The surface this nanobody covers on a bacterial YCII-related domain-containing protein is made of β-strands, neighbouring helices and loops, with charged side chains scattered among hydrophobic ones.

Target sequence: MLYVLHAYDFTDEQALDRRLAARPHHFEGARQLKANGHFVMGGALLSPEGTMIGSMMVVDFEHEQALRQWLDAEPYVTGQVWEKIDIKPFRQADI

Starting nanobody: QVQLVESGGGSVQAGGSLRLSCAASGNTFFVHVMGWFRQAPGKEREGVAALNNIGKRKYYADSVKGRFTVSLDNAKNTVYLQMNSLKPEDTALYYCAASQWIFLSRWPSADEVDYWGQGTQVTVSA

Residues are numbered sequentially along each chain, without an antibody numbering scheme. All structures here are computer models, and every effect on binding is predicted from them rather than measured.

At the start, the binder's CDR3 runs along the target strand from Glu83 to Ile87, pairing with its backbone through Ile102 and Leu104. CDR1 lies near the target's Glu64 and Pro89, and CDR2 meets the helix bearing Arg68. Each round changes the binder and compares it with the reference, the best design so far.

Round 1 makes H32Y, I54V and L104I, which together seem, in the model, to help binding. In CDR1, Tyr32 rests against the target's Arg68, which histidine only grazed, while the shorter Val54 in CDR2 gives up packing on Arg68 and Leu71. Ile104 keeps the backbone hydrogen bond to the target's Glu83 and trades Val77 for Phe10. Branching close to the backbone suits a strand, but no single change can be credited. This variant becomes the reference.

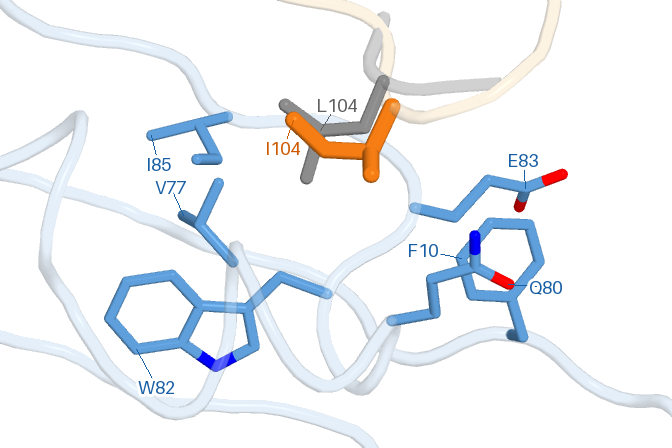
L104I near target Phe10, Val77, Trp82 and Glu83, with the old side chain gray, the new one orange and target residues blue. Here and below, any dashes link polar atoms that lie close in one sampled model; the text follows the consensus of the predictions, so the two can differ.

Round 2 tries I102V, F103L, I104G and R106N in CDR3, and the prediction is that they weaken binding greatly. The variant has no reliably modelled position on the target. Glycine removes the side chain that lay on the target's Phe10 and Trp82, and asparagine cannot keep the salt bridge to Glu83; either loss could unsettle the loop.

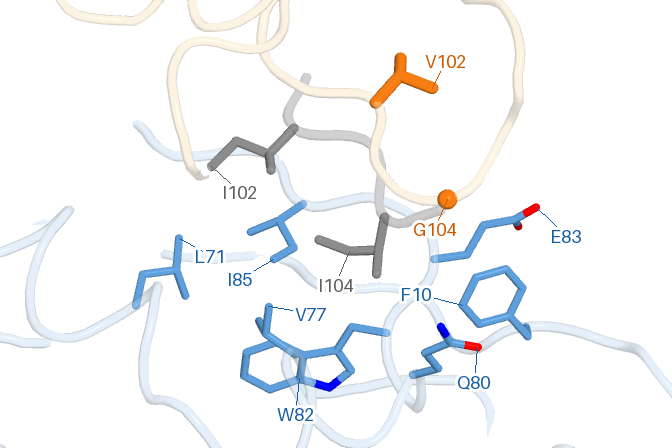
I102V and I104G, laid onto the earlier design's pose, near target Phe10, Trp82, Glu83 and Ile85.

In round 3, with K58T, W101T and F103I, the computed affinity comes out behind the reference. The binder's Trp101 spans the target's Tyr8, Lys84, Ile85 and Asp86, whereas threonine reaches only Lys84. Ile103 still packs on that lysine, and position 58 makes no lasting contact either way, so the missing ring is the likeliest cause.

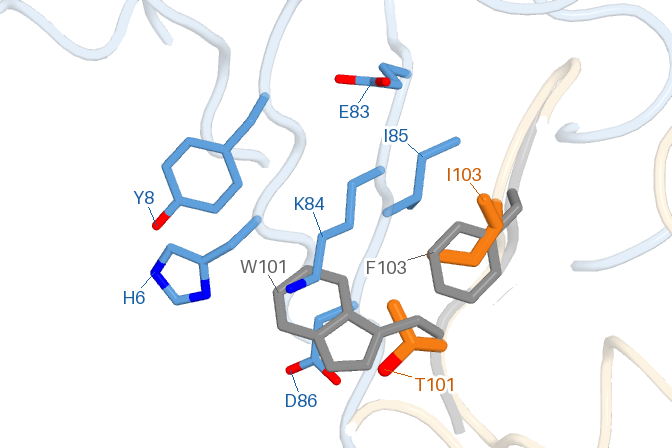
W101T and F103I beside target Tyr8, Lys84, Ile85 and Asp86.

Round 4 tests G55L, predicted to be neither a gain nor a loss. The new CDR2 side chain reaches the target's Asp72 and Val77. Elsewhere some contacts form, but the binder's Phe30 leaves target Glu64 and its Ile104 leaves target Phe10, so the effects may cancel. The reference stays as it is.

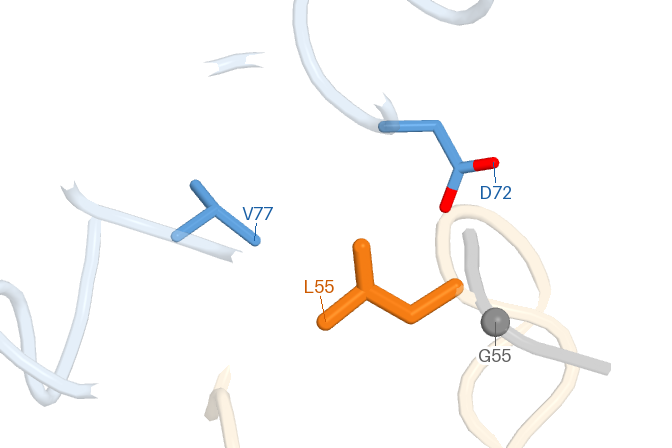
G55L beside target Asp72 and Val77.

Round 5 combines N53Q, G55L, F103I and S109R, which appear to help modelled binding. In CDR3, Arg109 forms a salt bridge with the target's Glu83 where serine had no stable contact, though it also approaches the like-charged Lys84. Leu55 sits on the target's Val77, Gln53 only brushes Arg68, and Ile103 touches the strand less than phenylalanine did. The salt bridge is a plausible source of the gain, but is not tested alone. All four changes enter the reference.

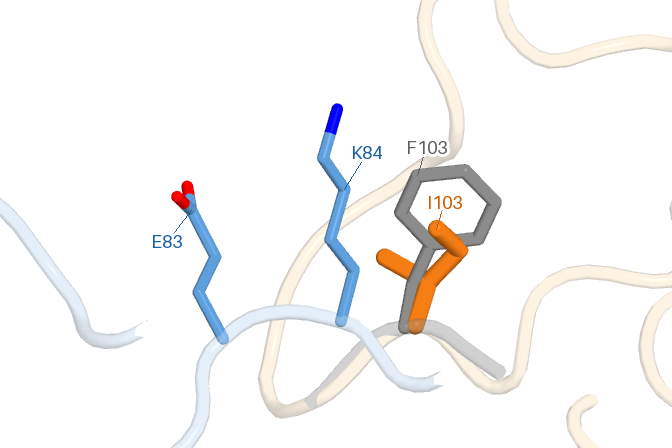
F103I beside target Glu83 and Lys84.

Round 6 brings F29K, Q53L, W101L and R106Y, and the expectation is that they weaken binding. Lys29 gains a backbone hydrogen bond with the target's Arg68, and Leu53 remains peripheral. However, Leu101 loses the target's Tyr8 and Ile85, and Tyr106 lies against Glu83 without the charge to pair with it. Both losses probably contribute.

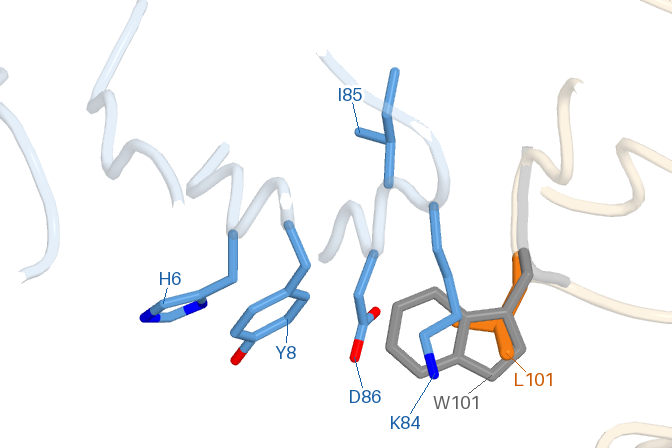
W101L near target Tyr8, Lys84, Ile85 and Asp86.

Round 7 isolates W101T, and its predicted affinity falls far behind the reference. Threonine again holds only the target's Lys84, leaving Tyr8, Ile85 and Asp86. A small polar side chain apparently cannot replace the broad, flat face of tryptophan.

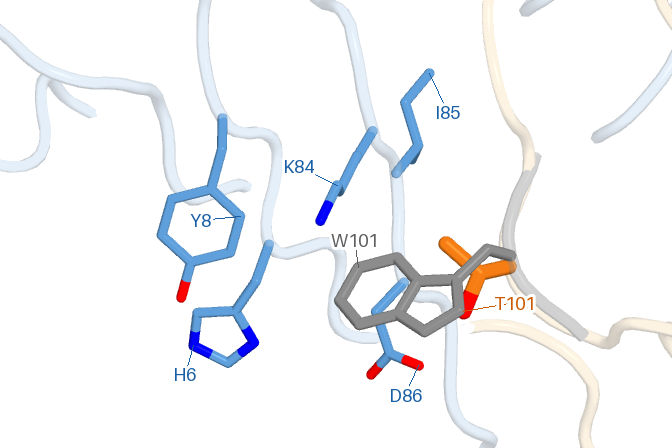
W101T near target Tyr8, Lys84, Ile85 and Asp86.

In round 8, W101L alone is a step backward in computed binding. Leucine packs only on the target's Asp86, and the binder's Arg106 loses its packing on target Glu83. The drop is smaller than with threonine, suggesting that hydrophobic bulk supplies part of what the ring provides.

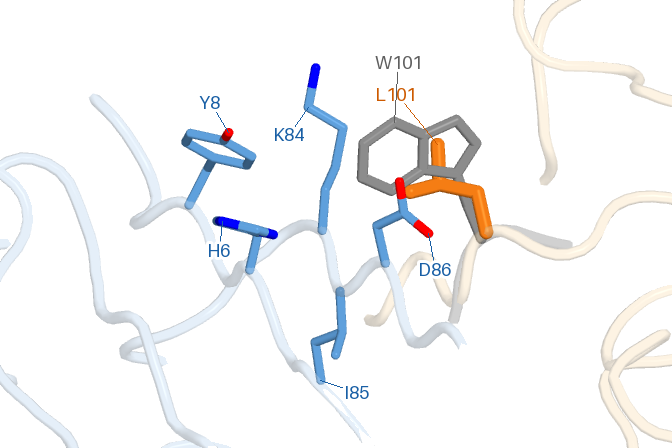
W101L among target Tyr8, Lys84, Ile85 and Asp86.

Round 9 introduces F30A, I104V and R106F, which seem to hurt modelled binding severely. No dependable bound arrangement emerges. In the reference, Phe30 covers the target's Tyr3, Glu64 and Pro89, Ile104 lies on Phe10 and Trp82, and Arg106 pairs with Glu83. Shrinking the first two while neutralising the third may remove too much support at once.

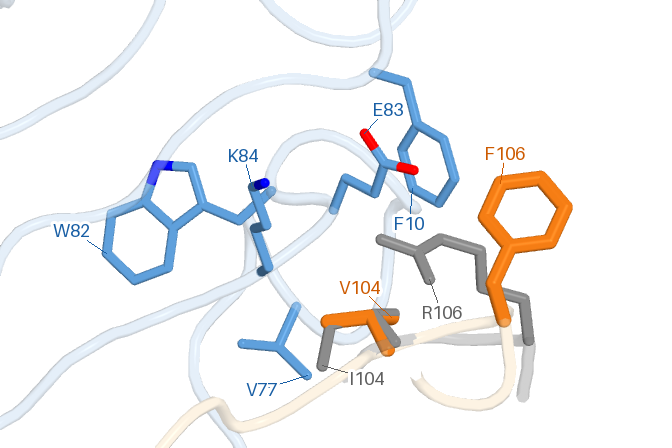
I104V and R106F near target Phe10, Trp82, Glu83 and Lys84.

For round 10, Q100K, I102L and E112F are expected to weaken binding. Lys100 hardly touches the target, like the glutamine before it. Leu102 keeps the backbone bond to the target's Ile85 but no longer reaches Ile87. Phe112 replaces a salt bridge to the target's Lys84 with packing, and the binder's Arg106 loses its bridge to Glu83 too. New hydrophobic contacts seem not to repay these losses.

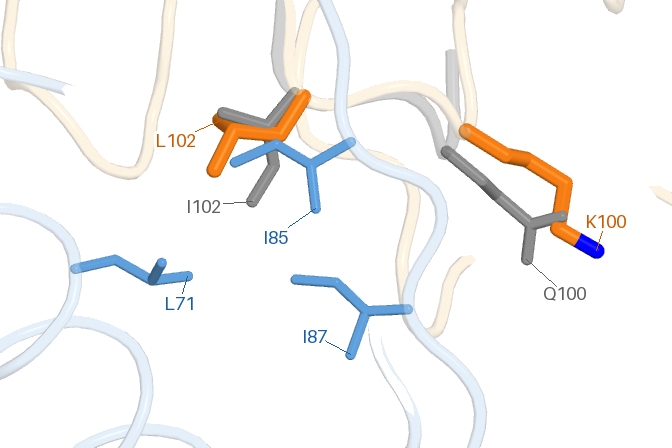
I102L and Q100K near target Leu71, Ile85 and Ile87.

With F29S, F30Q and W101P in round 11, predicted affinity comes out far behind. Position 29 is marginal before and after, but Gln30 keeps only the target's Pro89, and Pro101 only Lys84. Two broad aromatic contacts shrink together, and proline may also constrain the backbone beside the paired strand.

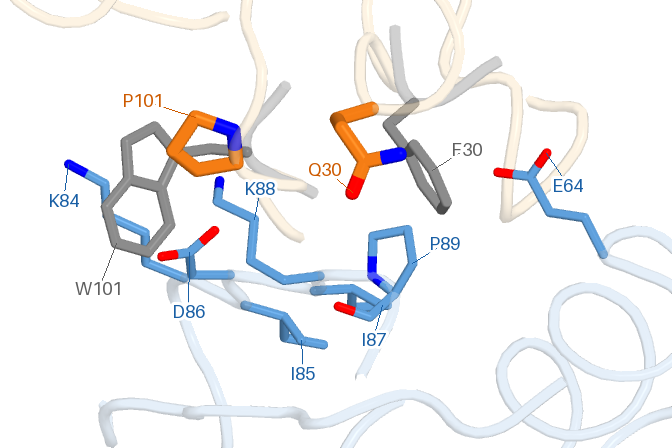
F30Q and W101P near target Glu64, Lys84, Asp86 and Pro89.

Round 12 makes F30Y, L55I, I103V and I104L, a step backward in modelled binding. Tyr30 keeps the target's Pro89 but loses Tyr3 and Glu64, perhaps because its hydroxyl fits poorly. Ile55 loosens from the target's Val77, and Val103 stays at the margin. Leu104 exchanges the target's Phe10 for Val77 and Ile85. Even conservative swaps can disturb a fit, though the culprit here is uncertain.

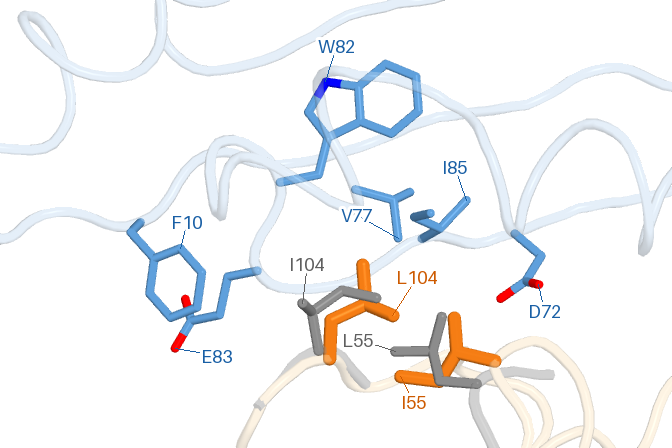
I104L and L55I near target Phe10, Asp72, Val77, Trp82 and Ile85.

Round 13 tries Y32H, I104L and S105T, which seem to hurt predicted binding. His32 hydrogen-bonds to the target's Glu64 and Arg68 but lacks tyrosine's packing on them. Leu104 again leaves the target's Phe10, while Thr105 settles against Gln80. Two of these changes undo part of round 1, which supports Tyr32 and Ile104 without separating them.

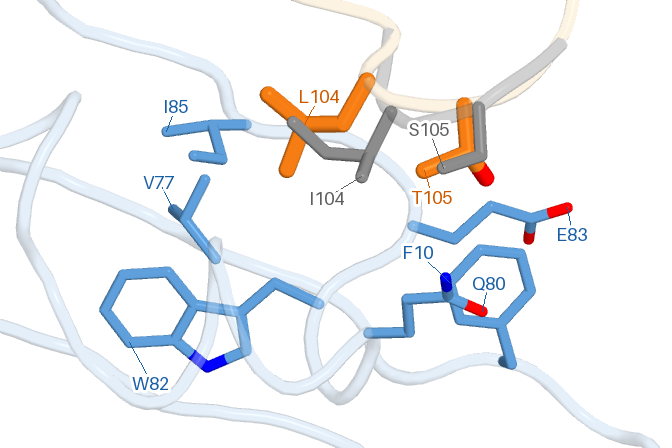
I104L and S105T near target Phe10, Val77, Gln80 and Trp82.

Round 14 tests I103G, and the prediction is that it weakens binding drastically, leaving no trustworthy bound model. Ile103 only skims the target's Glu83 and Lys84, so lost contact explains little. It does sit between the binder residues that pair with the target's backbone, and glycine's flexibility may destabilise that stretch.

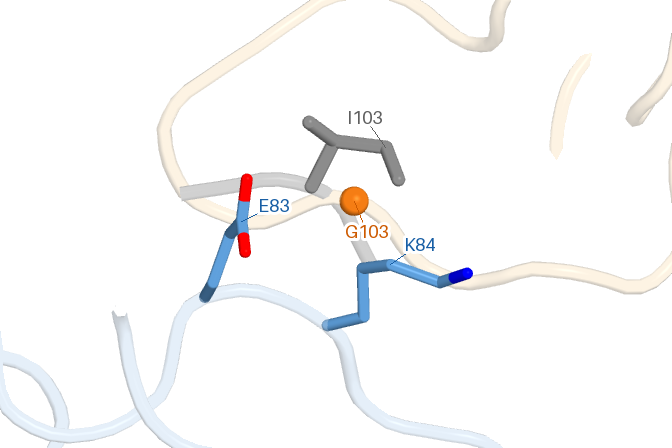
I103G beside target Glu83 and Lys84.

In round 15, W107L gives a computed affinity far ahead of the reference. Neither residue makes lasting contact with the target, so the contacts do not explain the gain. Leucine may let CDR3 settle more easily into its bound shape, but that is conjecture. This variant becomes the reference.

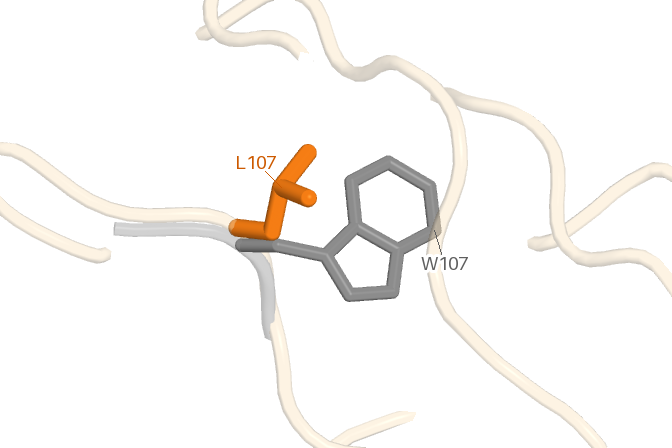
W107L, with no target residue close enough to be drawn.

Round 16 makes F30Q, Y32N and W101L, a predicted step backward. Gln30 loses steady contact with the target, Asn32 offers a hydrogen bond to Arg68 in place of tyrosine's packing and bond to Glu64, and Leu101 holds only Asp86. Each change removes an aromatic face, and the result agrees with that of W101L alone.

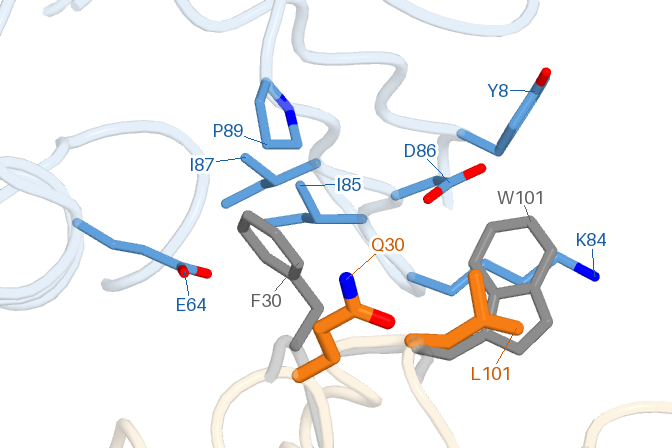
W101L and F30Q near target Tyr8, Glu64, Asp86 and Pro89.

The best design overall comes from round 15 and carries H32Y, N53Q, I54V, G55L, F103I, L104I, W107L and S109R. Its interface is modelled with confidence, and it is predicted to bind far better than the starting nanobody.

Final nanobody: QVQLVESGGGSVQAGGSLRLSCAASGNTFFVYVMGWFRQAPGKEREGVAALNQVLKRKYYADSVKGRFTVSLDNAKNTVYLQMNSLKPEDTALYYCAASQWIIISRLPRADEVDYWGQGTQVTVSA

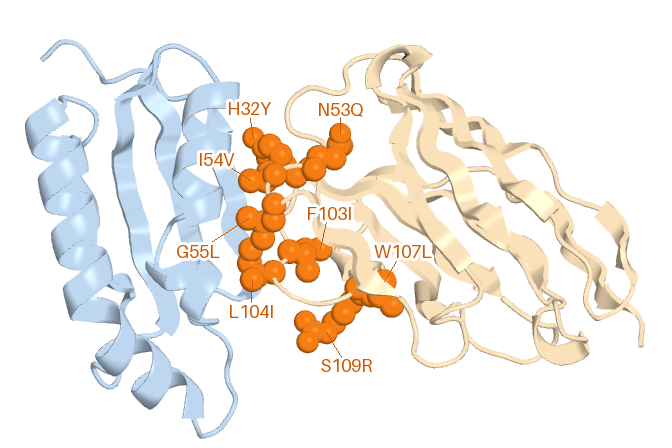
The whole final complex, with the target pale blue, the binder pale orange and side chains that differ from the start as orange spheres.

The predictions favor a binder whose CDR3 pairs with the backbone of the target's Glu83 and Ile85, with isoleucines at 102 and 104 and a substantial side chain at 103. The clearest side-chain need is Trp101, spread over the target's Tyr8 and Lys84 to Asp86. Leucine is preferred to tryptophan at 107, away from the interface.

Evidence from combined changes also favors Phe30 on the target's Tyr3, Glu64 and Pro89, and Tyr32 on Glu64 and Arg68. It favors complementary charges as well, with the binder's Arg106 and Arg109 facing target Glu83 and its Glu112 facing target Lys84. In CDR2, Val54 and Leu55 rest on the target's helices, though Leu55 alone brings no predicted gain. The changes to avoid are glycine in the paired stretch, smaller side chains at the aromatic contacts, and neutral replacements for the salt-bridging residues.